# Mutating a minibinder against a DUF5753 protein

The target is a DUF5753 domain-containing protein from Streptosporangiaceae.

Target sequence: MAVLHPRRVAWEGARIFVVAAKSDAYPWLSENVGHYLGIMYQLQLSETRLRLQAETGAAAAETAYEEVGAWRARLDDLLDTHPGTASILTQLITETTARLP

Starting binder: MSRKEALELFLELVEPIDEAKKRTKGELPDEIEELDEARESFLEFLENADDLDDDEFEDKFYDHYDKLWDAHMELRRAAKRAKKKQ

This is the structural model for those sequences.
């Protein structure tokens, strides 16, 4: 599987992490984020889940939009610092997507 | 990245941006100006990018997409700050 453009990886990763944070894929994603990316990202994903769970309706949609932007910035930073992570993130995106309805 | 995919991603931002601008009720002119400039620049890029190869197009697409997204988020943050001070 070819590695996507790094900025596409950051955006797609951000979107999928936020979608998955409230989904049945969360436990799998949380463990693999912790394993491959590290505990700090795992904790940030749990915070995303908690923020999304605290809201309903229009407020939840706004929170999700904000969390996508925050994750994009984190993943941009990660890819700038450790470009080799792009393949790992692409794999996580693919596997997480397969676990969503 | 196809031109169709790029246009679809751009269009997905139209309603959220219009909603955010409507909520300001004419306040925050500097933030709105920056947002409008980013949107206009992005649209101009999309209309005039036919000569770029796929890699060059995708690089420039994300330069514009990131800028528009960030300007939109800054408007929303500024609007929250303004309401909090009232």
């Amino acid at each position: 599987m070819a590695v996507l453009h790094p900025r596409r990886v950051a955006w797609e990763g951000a979107r999928i992490f936020v979608v998955a944070a409230k989904s049945d894929a969360y436990p799998w994603l949380s463990e693999n984020v912790g394993h491959y990316l590290g505990i700090m990202y795992q904790l940030q994903l749990s915070e995303t889940r908690l923020r999304l769970q605290a809201e309903t309706g229009a407020a939840a949609a706004e929170t999700a939009y904000e969390e996508v932007g925050a994750w994009r910035a984190r993943l941009d930073d990660l890819l700038d610092t450790h470009p080799g992570t792009a393949s790992i993130l692409t794999q996580l995106i693919t596997e997480t997507t397969a676990r969503l309805p | 990245m196809s031109r169709k995919e790029a246009l679809e991603l751009f269009l997905e931002l139209v309603e959220p941006i219009d909603e955010a601008k409507k909520r300001t009720k004419g306040e925050l002119p500097d933030e709105i100006e920056e947002l409008d400039e980013a949107r206009e620049s992005f649209l101009e890029f999309l209309e005039n990018a036919d000569d770029l190869d796929d890699d060059e197009f995708e690089d420039k697409f994300y330069d514009h997409y990131d800028k528009l997204w960030d300007a939109h988020m800054e408007l929303r943050r500024a609007a929250k700050r303004a309401k909090k001070k009232q």

All structures and mutation effects here come from computation, not from experiment.

## The third helix and its surroundings

Here's what tyrosine in place of Asp66 and glutamine in place of Asp70 do to the starting binder: they sharply lower predicted affinity. Asp66 forms salt bridges with target Arg7 and Arg72, and Asp70 also pairs with Arg72. The variant cannot be placed reliably on the target, plausibly because both negative charges are gone.

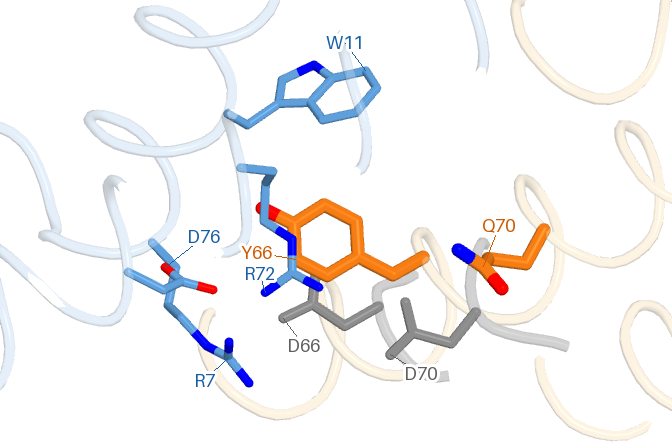
Tyrosine and glutamine in place of binder Asp66 and Asp70 (old side chains gray, new orange), near target Arg7, Trp11, Arg72 and Asp76 (blue). Each close-up shows one of several predicted models, with close polar atoms joined by dashes; some don't hold up in repeat predictions, and the text doesn't count them.

Compared with the parent, meaning the best design so far, alanine in place of Val14 is predicted to be about equivalent. Neither side chain steadily touches the target from this first-helix position, although binder Trp69 loses contact with target Gly69. Only improvements are carried forward, so valine stays.

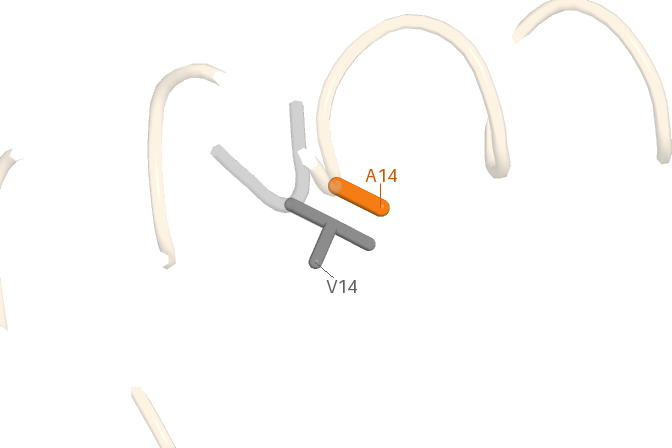
Alanine in place of binder Val14, with no target residue nearby.

Lysine in place of Glu58, with glutamate in place of Lys80, leaves the binder's modelled hold far looser. In the parent, Glu58 rests against target His5 and Lys80 pairs with target Glu66. No dependable pose emerges after the two charge reversals. Repulsion from target Glu66 is a reasonable guess, but neither mutation is isolated.

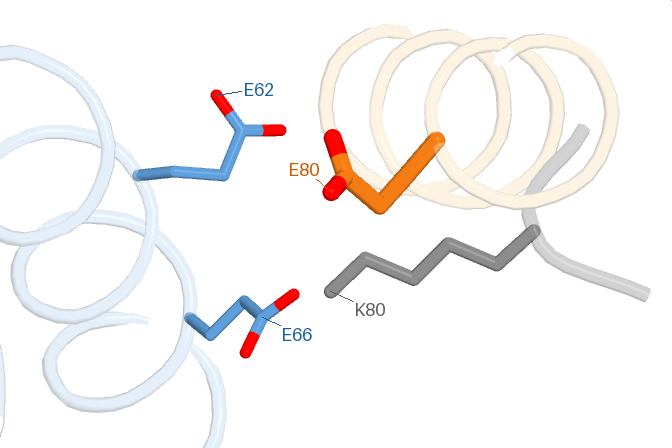
Glutamate in place of binder Lys80, near target Glu62 and Glu66.

If glutamate goes in place of Asp66, the binder is expected to bind better. The longer acid keeps the salt bridges to target Arg7 and Arg72 and the hydrogen bond to target Trp11, and no longer sits close to target Asp76. Relief of that like-charge repulsion may outweigh the salt bridges lost at binder Asp70 and Lys80. This variant becomes the parent.

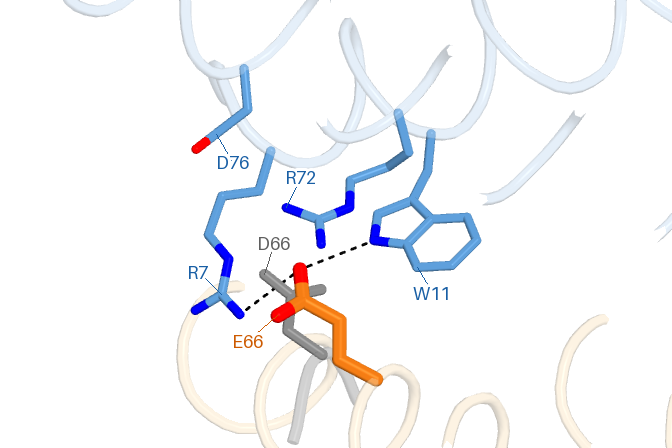
Glutamate in place of binder Asp66, among target Arg7, Trp11, Arg72 and Asp76.

## Around target Arg8, Trp11 and Tyr65

Valine in place of Glu58 and aspartate in place of binder Tyr65 together lower predicted affinity. Valine still touches target His5. Where the tyrosine lay against target Trp11, aspartate also hydrogen-bonds to it and pairs with target Arg72, while binder Glu66 loses both partners. The neighbouring acids seem to compete for one site.

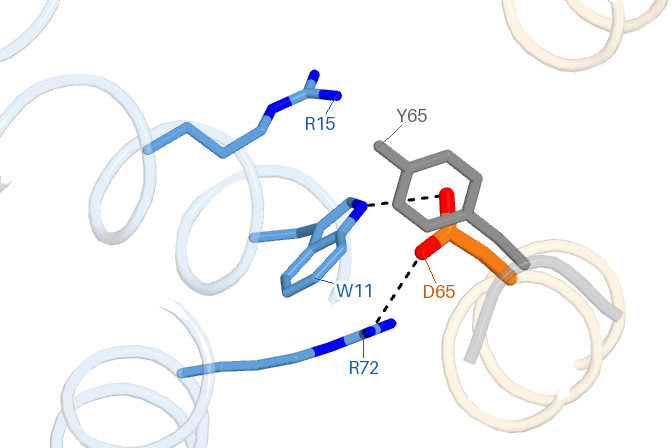
Aspartate in place of binder Tyr65, near target Trp11, Arg15 and Arg72.

Against the parent, isoleucine in place of Met1 plus lysine in place of Arg77 is computed to bind worse. Position 1 only grazes target Arg8 either way, and neither residue at 77 has a steady partner. Binder Arg76 loses contact with target Tyr65, but other contacts form, so the cause is unclear.

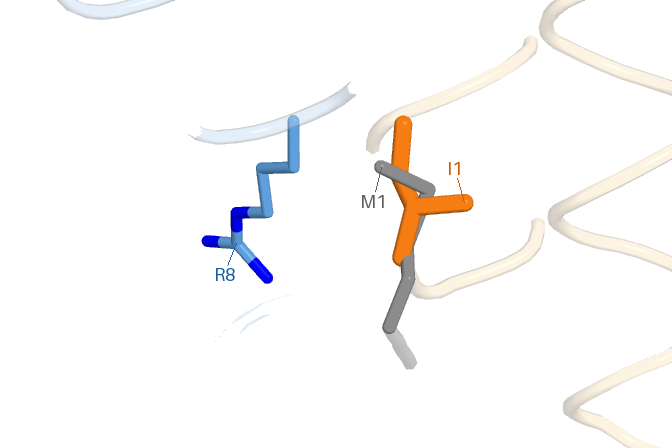
Isoleucine in place of binder Met1, beside target Arg8.

Isoleucine in place of Met1, alone, leaves the predicted hold looser. The light touch on target Arg8 is unchanged, and binder Arg76 again leaves target Tyr65. Isoleucine is therefore enough to hurt this parent, though its own contacts don't show why.

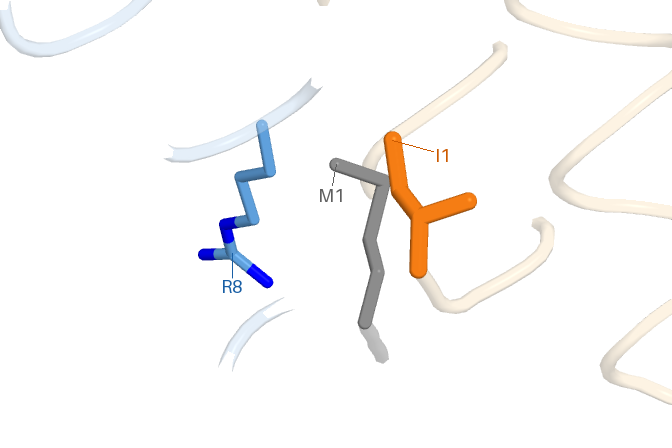
Isoleucine in place of binder Met1 as a single mutation, beside target Arg8.

With phenylalanine in place of Trp69 and isoleucine in place of Arg76, the binder is expected to bind far better. The smaller ring keeps target Trp11, Tyr65 and Val68 and adds Gly69, while isoleucine, like arginine, lies against target Glu62 and Tyr65. Binder Met1, Leu9 and Leu13 gain contacts, although binder Glu66 loses its bridge to target Arg72. Compact hydrophobic side chains may let the helices settle closer. Both mutations are kept, with the credit belonging to the pair.

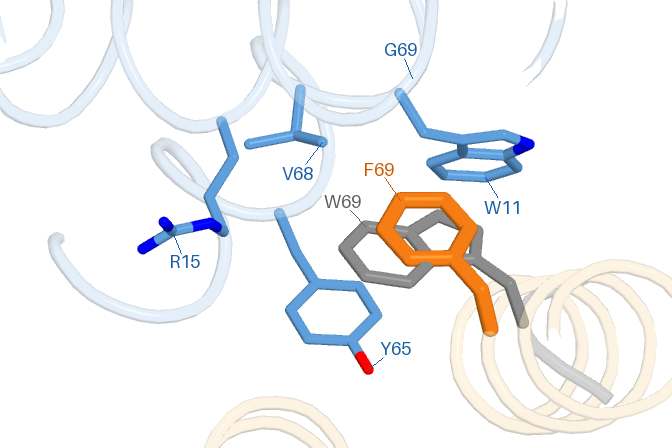
Phenylalanine in place of binder Trp69, among target Trp11, Arg15, Tyr65, Val68 and Gly69.

Here's what glycine in place of Leu13 and tyrosine in place of Met73 do: they greatly reduce predicted affinity. Glycine gives up leucine's contact with target Tyr65, while tyrosine retains methionine's partners, target Tyr65 and Glu66. Glycine may destabilize the first helix, or the bulky ring may wedge the surfaces apart.

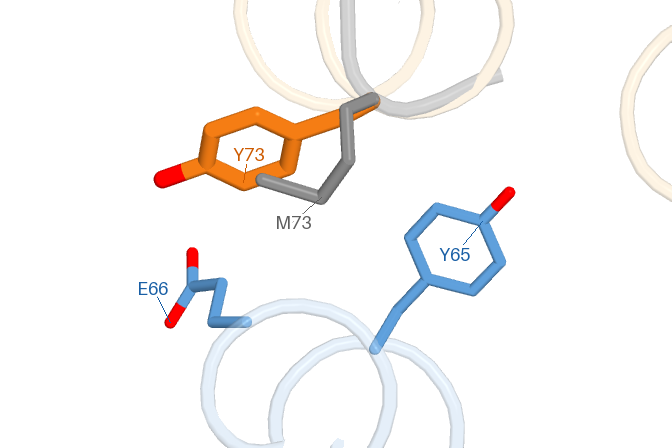
Tyrosine in place of binder Met73, beside target Tyr65 and Glu66.

Relative to the parent, isoleucine in place of Glu5 with lysine in place of Tyr62 is predicted to be far worse. Glu5 pairs with target Arg8, and Tyr62 nestles against target Arg7, Arg8 and Trp11. The variant has no trustworthy pose, but removing an acid and adding a positive charge beside two arginines probably makes a poor match.

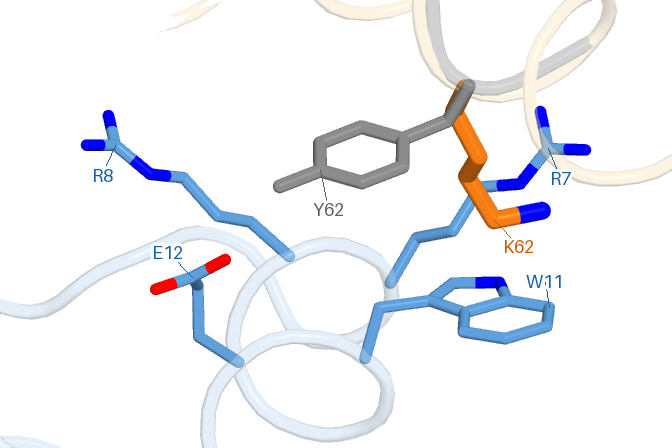
Lysine in place of binder Tyr62, overlaid on the parent's pose near target Arg7, Arg8, Trp11 and Glu12.

## Target Glu62 and Glu66, and the supporting helices

Isoleucine in place of Met1, with valine in place of Met73, leaves the modelled hold tighter. Valine covers the same target Tyr65 and Glu66 with a shorter, less flexible side chain, while position 1 now only brushes target Arg8. Binder Pro16 replaces Leu13 against target Tyr65, and binder Glu58 and Asp59 engage target His5. Isoleucine's earlier cost points toward valine as the helpful change, but that was a different parent and valine is untested alone. Both mutations carry forward.

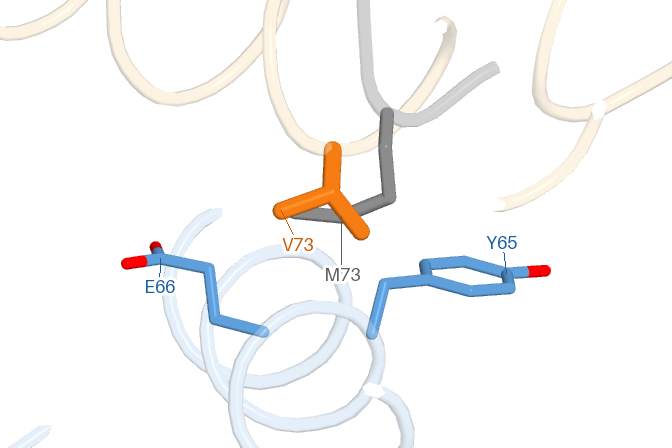
Valine in place of binder Met73, beside target Tyr65 and Glu66.

If serine goes in place of Asp53 and lysine in place of Arg77, the binder is expected to bind about equally well. Loop position 53 has no steady target contact either way. Arg77 now forms a salt bridge with target Glu66, which lysine scarcely reaches, so that bridge appears dispensable.

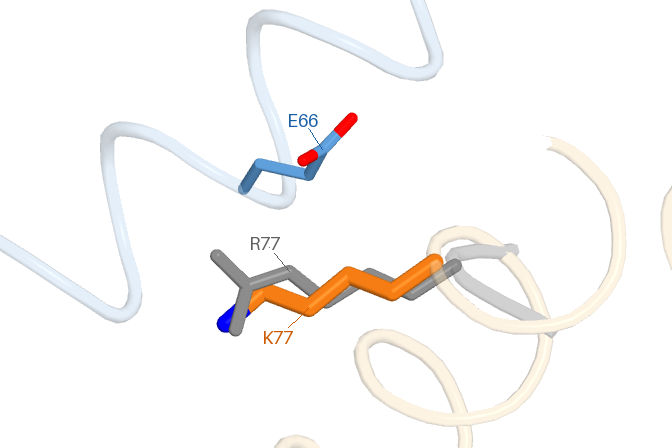
Lysine in place of binder Arg77, near target Glu66.

Glutamine in place of Glu33 and glutamate in place of Ala82 keep predicted affinity essentially unchanged. These positions, on the second and third helices, make no lasting target contact before or after, which probably explains their tolerance of altered charge.

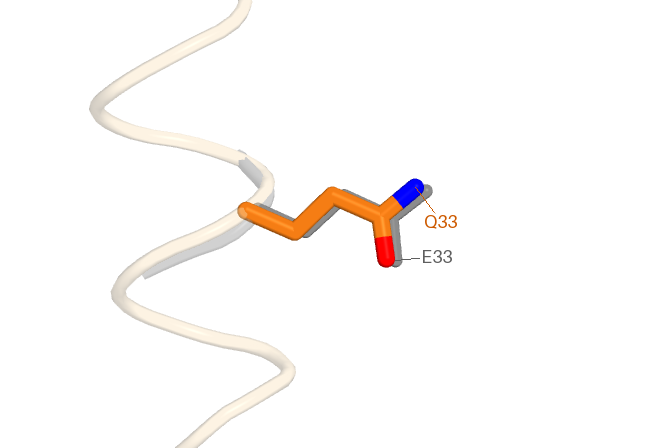
Glutamine in place of binder Glu33, with no target residue nearby.

Set against the parent, alanine in place of Leu35 is computed to bind worse. Neither residue steadily contacts the target from the second helix, yet binder Val73 loses target Tyr65. Leucine may support the fold that positions the binding helix.

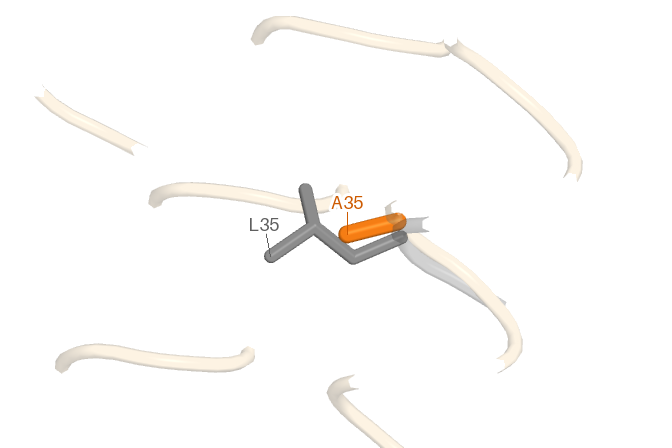
Alanine in place of binder Leu35, with no target residue in range.

Lysine in place of Arg23 leaves the predicted hold much as it was. Either side chain reaches from the first helix to pair with target Glu62, suggesting that a positive charge suffices. Binder Asp70 regains its bridge to target Arg72 without evident benefit.

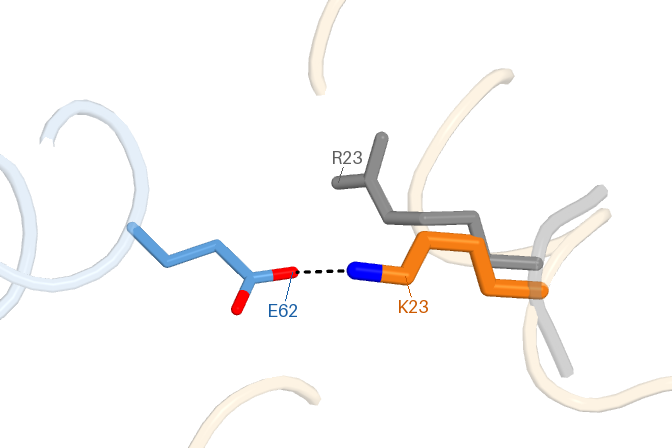
Lysine in place of binder Arg23, near target Glu62.

If proline goes in place of Thr24, the binder is expected to bind worse. Neither has a steady target partner, but neighbouring Arg23 loses its bridge to target Glu62, and binder Arg77 loses packing against target Glu66. Proline lacks the backbone hydrogen-bond donor that helices use, so it may distort the first helix.

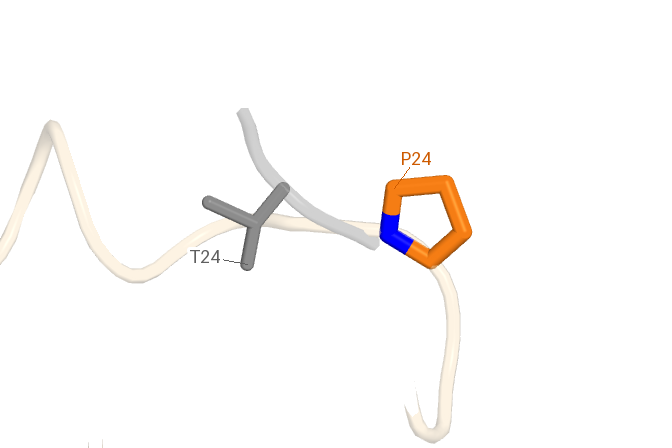
Proline in place of binder Thr24, with the parent overlaid on the new pose and no target residue nearby.

Here's what phenylalanine in place of Glu58 and serine in place of Lys80 do: they lower predicted affinity steeply. The ring only skims target His5, where glutamate rested, and serine cannot replace lysine's salt bridge to target Glu66. Binder Val73, Ile76 and Arg77 also stop packing against that glutamate, suggesting that this end of the helix loses an anchor.

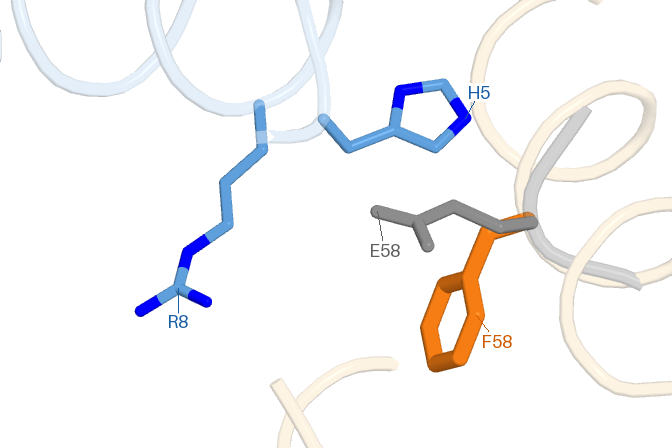
Phenylalanine in place of binder Glu58, near target His5 and Arg8.

## The whole interface

The best design carries Ile1, Glu66, Phe69, Val73 and Ile76. It is predicted to bind far better than the starting binder, with a confidently modelled interface.

Final binder: ISRKEALELFLELVEPIDEAKKRTKGELPDEIEELDEARESFLEFLENADDLDDDEFEDKFYDHYEKLFDAHVELIRAAKRAKKKQ

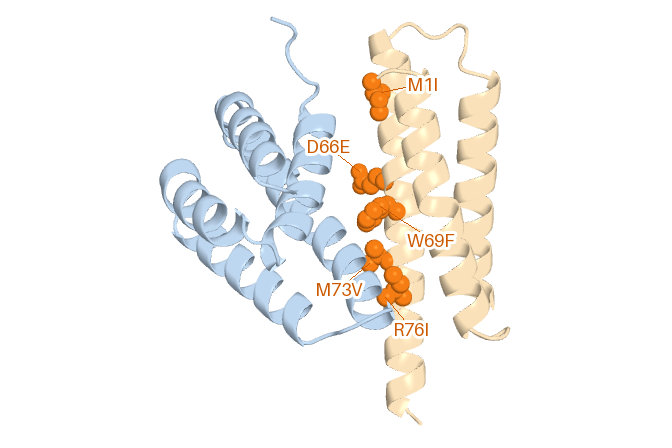
The final complex, with the target pale blue, the binder pale orange and side chains that differ from the start as orange spheres.

The predictions favor a third helix with a compact hydrophobic centre: Phe69 against target Trp11, Tyr65 and Val68, with Val73 and Ile76 continuing over target Tyr65. Binder Tyr62 and Tyr65 add aromatic cover for target Trp11.

Around that centre, they favor complementary charges. Binder Glu5, Asp63 and Glu66 meet the target's Arg7, Arg8 and Arg72 cluster. Glutamate is preferred to aspartate at 66, even though it ends up near target Asp76 again. At the other end, arginine or lysine at binder position 23 meets target Glu62, and binder Lys80 meets target Glu66.

The models argue against proline at binder position 24 and against trimming Leu35 to alanine. On the evidence of paired mutations only, they also disfavor neutralizing binder positions 66 and 70, adding an acid at 65, putting lysine at 62, combining glycine at 13 with tyrosine at 73, and replacing Glu58 and Lys80 together.